This site on a metal-dependent phosphohydrolase from Sporomusa poses a problem of mixed chemistry. Its helices and loops set greasy side chains among acids, amides and exposed backbone, so a binder must cover nonpolar surface without stranding polar groups away from water.

The target: MTELNYLYQWLEKYIHTYYTDDKFIMERVLLKEEHSKRVADNTVKLAQYANLTARQQTLAEVIGLFHDLARFRQVTEYRTFVDAESFDHGNVGAVMLAESGLLQEFSPVEQTAITFAIIAHNKMSIAPTTPENELFAKIIRDADKLDIFRVLPPIQANHDYSPIMLEQLKNGGVLSYTDVKTVADKRLIRLSWFYDINFDWTLIQLVEEGHLKRQLAALPDNEDCSVIKATLNEYIDNRLK

The starting design, a 72-residue minibinder: MSPFDKLEERLRSILRRGPDAPTRRQVASLFEELRSLLNSKIPGLSEELRVMVFREVLDSVERNGGESRYDF

Here is the predicted structure of the unmutated complex.
Amino acid sequence: MTELNYLYQWLEKYIHTYYTDDKFIMERVLLKEEHSKRVADNTVKLAQYANLTARQQTLAEVIGLFHDLARFRQVTEYRTFVDAESFDHGNVGAVMLAESGLLQEFSPVEQTAITFAIIAHNKMSIAPTTPENELFAKIIRDADKLDIFRVLPPIQANHDYSPIMLEQLKNGGVLSYTDVKTVADKRLIRLSWFYDINFDWTLIQLVEEGHLKRQLAALPDNEDCSVIKATLNEYIDNRLK
Amino acid sequence: MSPFDKLEERLRSILRRGPDAPTRRQVASLFEELRSLLNSKIPGLSEELRVMVFREVLDSVERNGGESRYDF
Repeated sequence: MTELNYLYQWLEKYIHTYYTDDKFIMERVLLKEEHSKRVADNTVKLAQYANLTARQQTLAEVIGLFHDLARFRQVTEYRTFVDAESFDHGNVGAVMLAESGLLQEFSPVEQTAITFAIIAHNKMSIAPTTPENELFAKIIRDADKLDIFRVLPPIQANHDYSPIMLEQLKNGGVLSYTDVKTVADKRLIRLSWFYDINFDWTLIQLVEEGHLKRQLAALPDNEDCSVIKATLNEYIDNRLK
Repeated sequence: MSPFDKLEERLRSILRRGPDAPTRRQVASLFEELRSLLNSKIPGLSEELRVMVFREVLDSVERNGGESRYDF
């Protein structure tokens, strides 16, 4: 923890430079400040669950703390978190961290693991890499989604789901934003994230805390959504056996 | 040809594609940062890390078609 104190202090000071009287930006800066700290906590807990060394737990904590580094610039300059309307916050964040000099105390292998994980955290899939880089990428992707489910209520929308999205989710698996037409479709995207959880520990947290139940309860009682619920529940039951 | 020369050539190739390509917009928004990374003299920032970050960024843009999947 003493080793990481300089990182926490640096990030606090950096984020403070984005504090502003613009309420839209300030609310989002504060959201991401707290999110970054909670995700760092999640990465440590997940690394402990996976029986990683104390050093690996340190790497996980750094990745969690800095994974959204570019978000403060993103919301300030573009007034959005949508990467397609601005820039890829994973890629930019990794470049920013690499250029910061903050990683100079880490070995080249460790610096690679940290920056690769940040790049990978917001991608559809993890690019081919070494087993250790893949492990840290899996950790940050789970830790990030866990906080999102904890912090954000189910998406409020009507039930005007696109047929292609319903059919894809009835078959199970992660959905792509390229097919989104409606706000309701975003609810389906969020549900599909359960298929993209890498560790049983994470999935157990999501189930025991009631997030699965709350997300499913947002769906209407019709034939398509009954299949979606049954398919996802079966997947999770099989996964946790 | 150095690893940086090859990566810069990939960058220029992406930038010369059709003007509406999402990959071009994503790369254009990172162009100055990627060039800064190439020329960095920051202590503790190894050549291997600079090459890896540059390569992984370009690979992600080309693999994902310029689209990222992200949290809200």

Nothing here is measured in a lab: every structure and every outcome is computed. Each round mutates the template, meaning the best design so far, and all mutations are in the binder.

Problem: How does a binder with L37A, L45F and S46K compare with the template?

Solution: It is predicted to underperform. L37 in helix 2 lies against target E99, loop residue L45 covers target A98, and S46 grazes target P108. Alanine may cover too little or phenylalanine crowd the site, but the variant has no reliable pose to tell from.

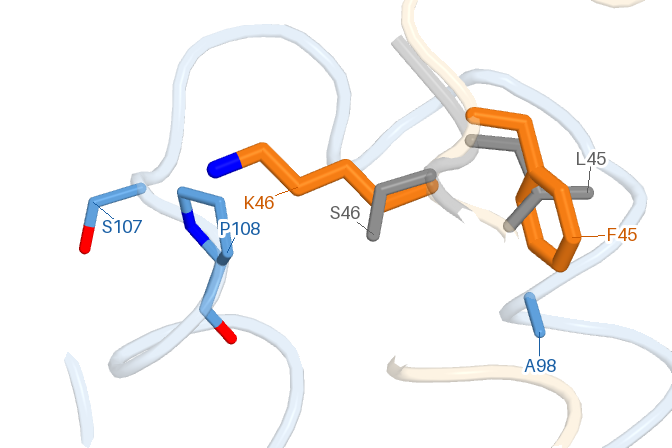
L45F and S46K, overlaid on the earlier pose near target A98, S107 and P108, with old side chains gray, new ones orange and target residues blue. These views use one predicted model apiece and draw its polar contacts as dashes; the text goes by what most predictions agree on, which may be fewer bonds.

Problem: What happens to binding with I42H, V53Y and F72Y?

Solution: Predicted binding drops sharply. I42 rests on target E99, V53 in helix 3 on target V95 and T115, and the terminal F72 on target L152. All three become more polar, and tyrosine may be too large for valine's space, though the uncertain pose singles out none.

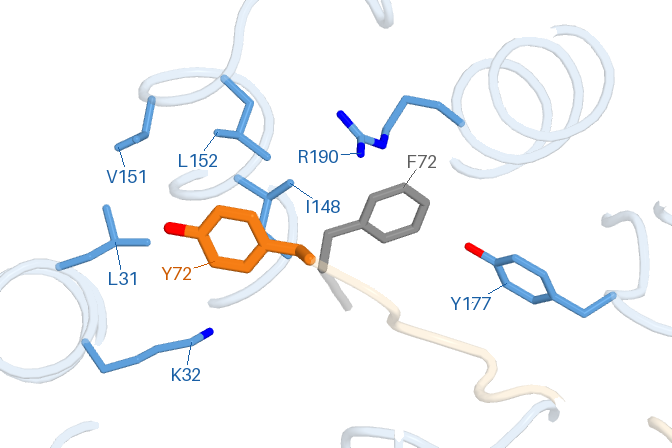
F72Y among target I148, V151, L152 and Y177.

Problem: Could L49R, E67R and R69Y weaken the interaction?

Solution: Yes, they likely weaken it greatly, and no dependable pose emerges. L49 in helix 3 meets target Q111. In the tail, E67 skims target T178, while R69 pairs backbones with target N122 and touches target M124 and Y177. Charge changes at all three positions, obscuring the cause.

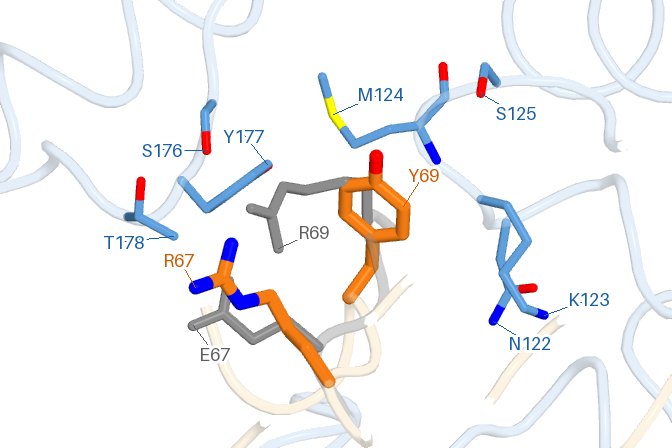
R69Y and E67R, overlaid on the earlier pose near target N122, M124, Y177 and T178.

Problem: How do L37E and P43S fare against the template?

Solution: They probably fall far short, with the binder's placement unresolved. L37E puts an acid where leucine lies against target E99, inviting repulsion. P43S may also loosen the loop near target Q104.

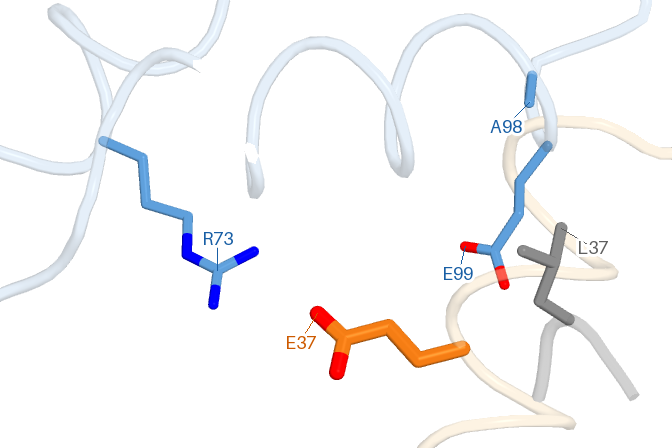
L37E, overlaid on the earlier pose beside target R73, A98 and E99.

Problem: What does L37I alone do to binding?

Solution: Binding is expected to decrease, and the pose becomes uncertain. L37 both leans on target E99 and hydrogen-bonds to it through the backbone. Isoleucine is equally greasy but branches nearer the backbone, which suggests that shape matters here.

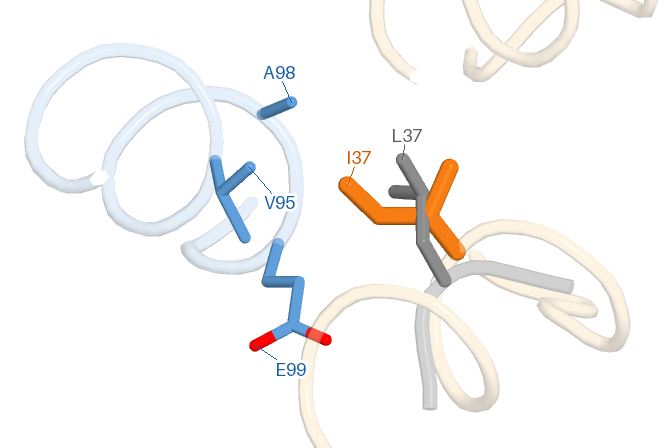
L37I beside target V95, A98 and E99.

Problem: Could E33D and F72R weaken the interaction?

Solution: Yes, the predicted loss is large. E33 in helix 2 forms a salt bridge with target R73 and covers target V95. Aspartate has less reach, and arginine brings charge to F72's nonpolar contact with target L152. Without a trustworthy pose, either could be responsible.

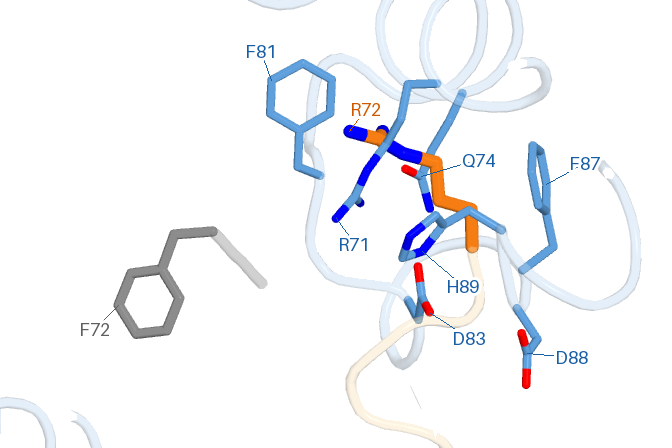
F72R, overlaid on the earlier pose near target R71, F81, D83 and H89.

Problem: How does the combination M52T, E67Q and R69L compare?

Solution: It probably underperforms, and its position on the target is unclear. Threonine shortens the helix 3 side chain that reaches target T112. The other mutations remove charges near target T178 and M124, and their effects cannot be separated.

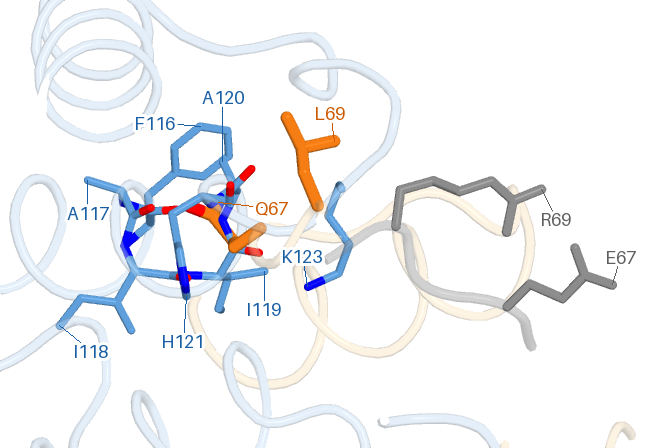
R69L and E67Q, overlaid on the earlier pose near target F116, I119, H121 and K123.

Problem: What happens to binding with E67F?

Solution: Computed binding falls steeply, with no settled pose. E67 only brushes target T178, so its contacts do not explain the loss. An exposed tail position may simply suit an acid better than an oily ring.

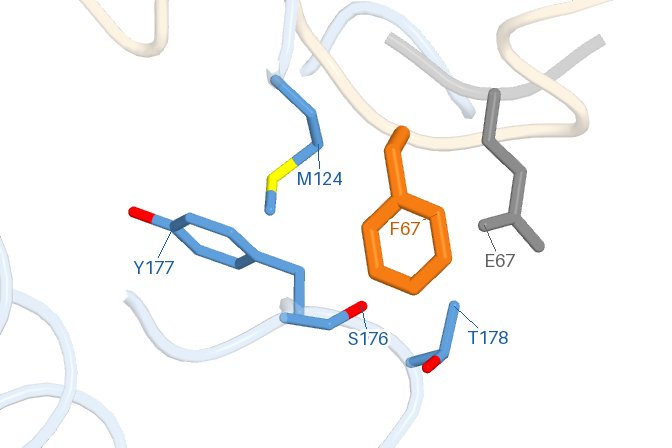
E67F, overlaid on the earlier pose near target M124, S176, Y177 and T178.

Problem: Could R25K weaken the interaction?

Solution: Yes, likely by a wide margin, and the binder cannot be placed reliably. R25 in helix 2 makes only glancing contact with target A84, and lysine keeps its charge, so the contacts offer no explanation.

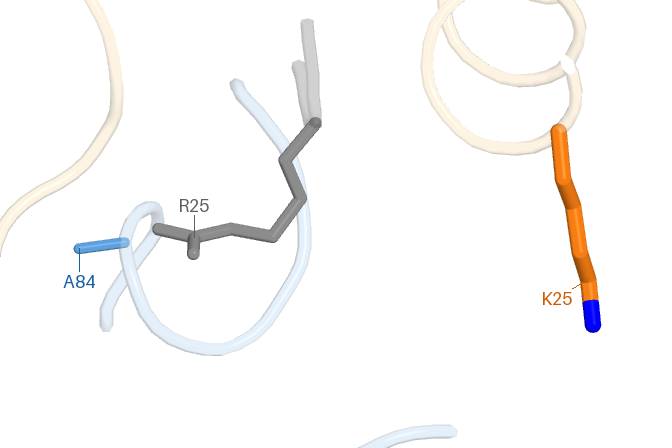
R25K, overlaid on the earlier pose near target A84.

Problem: How do V53T, V57A and R69K measure up?

Solution: They probably do much worse, leaving the pose in doubt. In helix 3, threonine adds a hydroxyl against target V95 and T115, and alanine trims the contact with target N91. Poorer packing is plausible, but the lysine replacing R69 near target M124 may contribute.

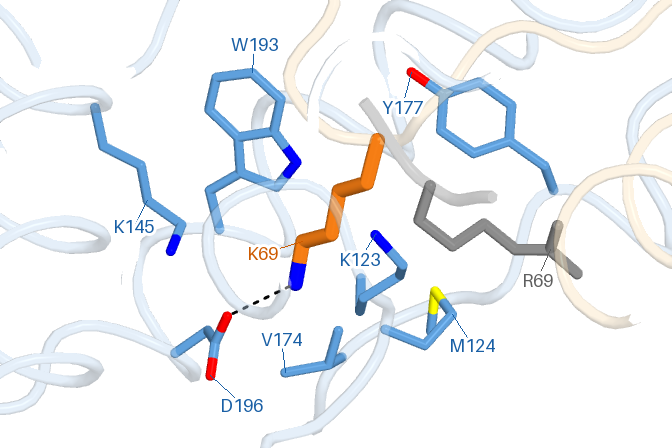
R69K among target K123, M124, Y177 and W193.

Problem: What does L49F do to binding?

Solution: Predicted binding increases, and this variant becomes the template. Leucine touches target Q111, whereas the broader ring also reaches target A98, apparently filling spare room beside that small residue. Binder M52 gains contact with target T115 and binder V53 with target A98, although binder E56 draws back from target F116.

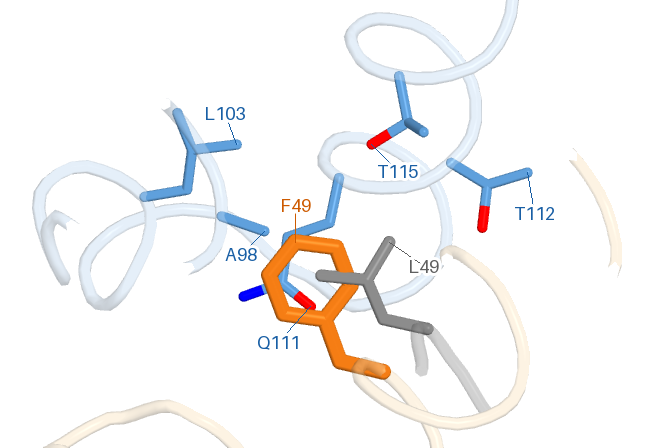
L49F among target A98, L103, Q111, T112 and T115.

Problem: Could I42T, E56Q and R69I weaken the interaction?

Solution: Unlikely; they should strengthen it greatly, and all three enter the template. T42 trades packing on target E99 for a hydrogen bond to its backbone. Where E56 hardly reaches target F116 and I119, Q56 packs against both and hydrogen-bonds to target T115 and the backbones of target T112 and F116. An amide can donate hydrogen bonds that a carboxylate cannot, and costs less to bury.

R69 leans on target Y177, while I69 pairs backbones with target N122 and lies along target K123 and M124. Binder E33 loses its salt bridge to target R73. No single mutation can claim the gain.

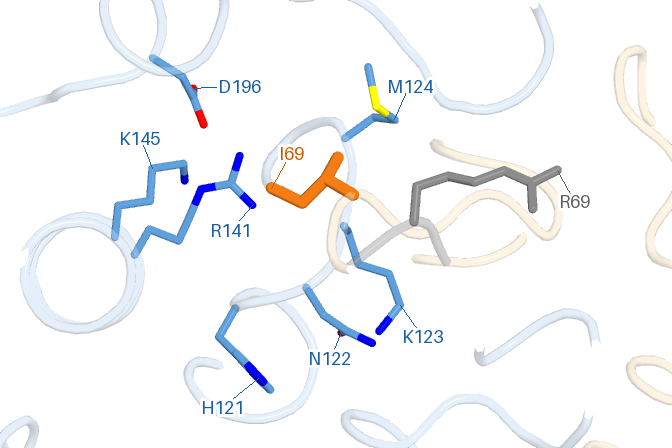
R69I near target N122, K123 and M124.

Problem: How does D71R compare with the template?

Solution: It probably underperforms. Both side chains at this tail position touch target Y177, but only aspartate forms a salt bridge with target K186. That loss may be the cost in this setting, even though binder E33 recovers its bridge to target R73.

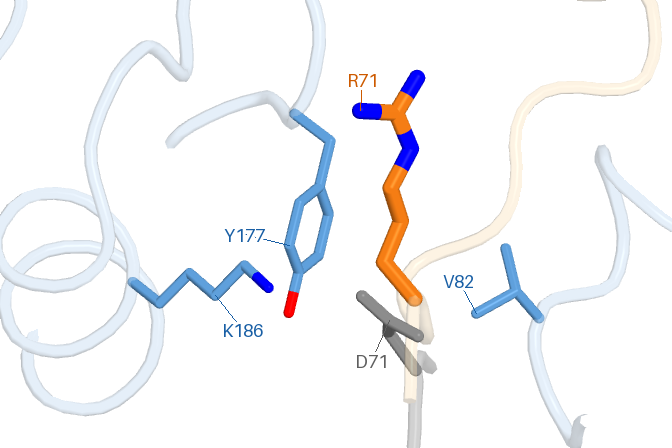
D71R near target V82, Y177 and K186.

Problem: What happens to binding when S68T and D71R come together?

Solution: Binding is predicted to increase, and both join the template. T68 keeps serine's hydrogen bond to target D83 and swaps one to the backbone of target N122 for packing on that residue. Binder R71 again lacks the salt bridge, but it and binder E67 now hydrogen-bond to the backbone of target Y177. Since D71R alone loses ground, threonine makes the difference, perhaps by steadying the tail. S68T is never tested by itself.

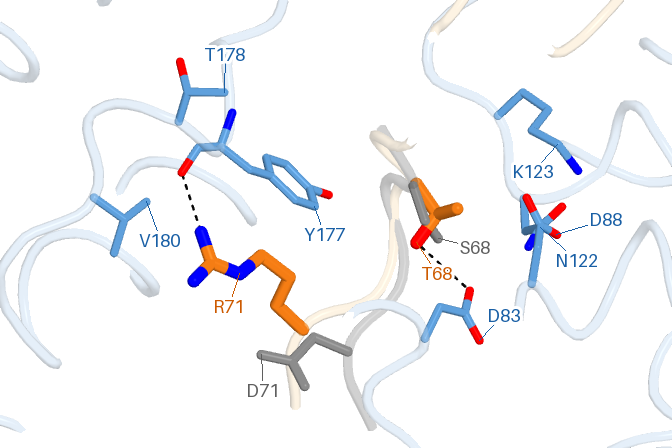
S68T and D71R near target D83, N122 and Y177.

Problem: Could Q56R and T68V weaken the interaction?

Solution: Yes, a severe loss is predicted, with no credible pose. Arginine puts a long, charged group into Q56's hydrogen-bond network around target T115. Valine keeps threonine's shape but lacks the hydroxyl that bonds to target D83. Either could do the damage.

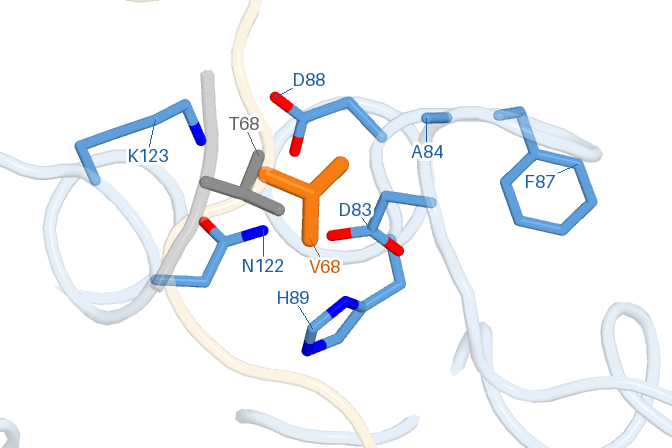
T68V, overlaid on the earlier pose near target D83, H89 and N122.

Problem: How does P43M fare against the template?

Solution: It probably matches it, and the template stays. Proline and methionine both hydrogen-bond to target Q104 through the loop's backbone, which may explain why this swap matters little.

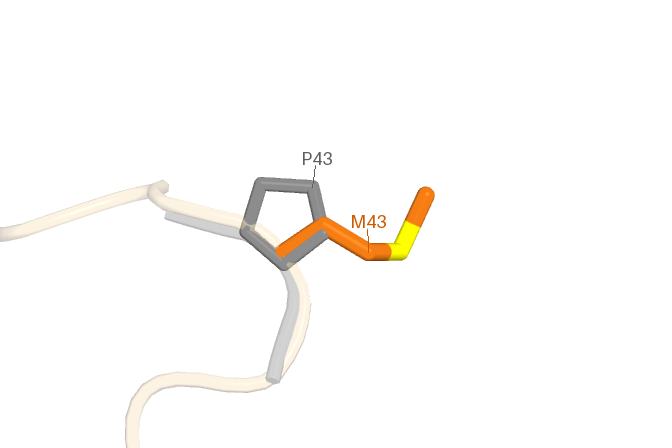
P43M, with no target residue close enough to draw.

Problem: What do S60L and R71I do to binding?

Solution: Modelled binding decreases sharply. L60 in helix 3 packs on target I119, which serine only skims. I71 adds contact with target V82 but loses arginine's hydrogen bond to the backbone of target Y177, and binder T23 lets go of target A84. The added nonpolar contact apparently fails to compensate, though neither mutation is isolated.

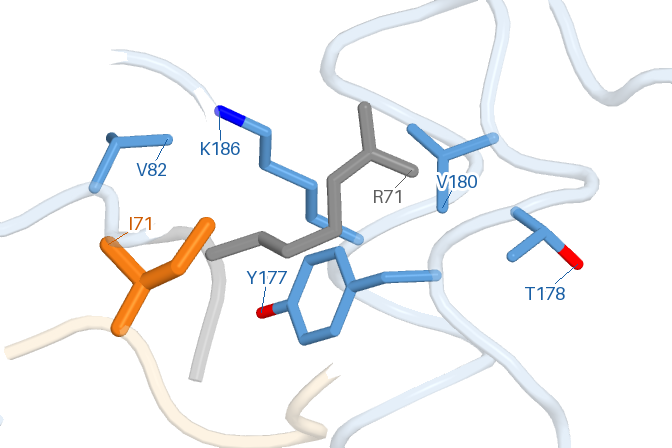
R71I near target V82, Y177 and K186.

Problem: Could Y70H weaken the interaction?

Solution: Unlikely; predicted binding should stay similar, so the template is kept. Both tail rings touch target N122 and W193 and hydrogen-bond to target D144. Histidine gives up target I148 but reaches target H89 and the backbone of target H121, seemingly an even trade.

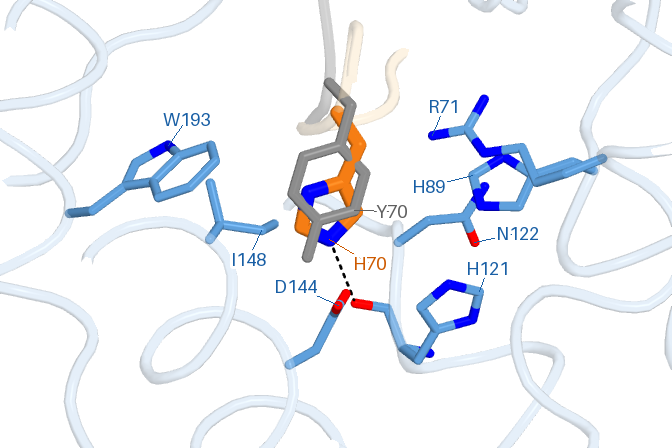
Y70H among target H89, H121, N122, D144, I148 and W193.

The best design overall comes from round 14 and carries I42T, L49F, E56Q, S68T, R69I and D71R. It is predicted to bind far better than the start, with a confidently modelled interface.

Its sequence: MSPFDKLEERLRSILRRGPDAPTRRQVASLFEELRSLLNSKTPGLSEEFRVMVFRQVLDSVERNGGETIYRF

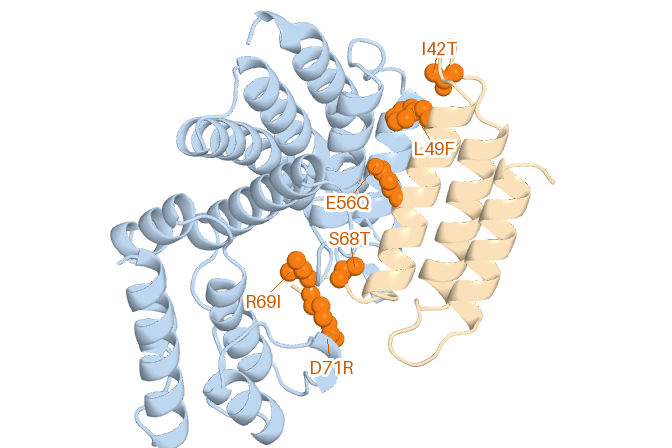
The whole final complex, with the target pale blue, the binder pale orange and side chains that differ from the start as orange spheres.

What does this target want from a binder? Along the target helices bearing V95, A98, Q111 and T115, the predictions favor fitted nonpolar side chains: leucine at binder position 37, an aromatic ring at 49, and the retained L45, M52, V53 and V57. They also favor, as a set, a hydroxyl at 42 for the backbone of target E99, a neutral amide at 56 beside target T115, and isoleucine at 69 along target N122 to M124.

Elsewhere in the binder's tail, they favor threonine at 68 facing target D83, a hydrogen-bonding ring at 70 facing target D144, and arginine at 71 when T68 accompanies it. Position 43 tolerates proline or methionine. The predictions argue against even the mild swaps L37I and R25K, against phenylalanine at 67, and, less certainly, against trading the polar groups at 68 and 71 for purely greasy ones.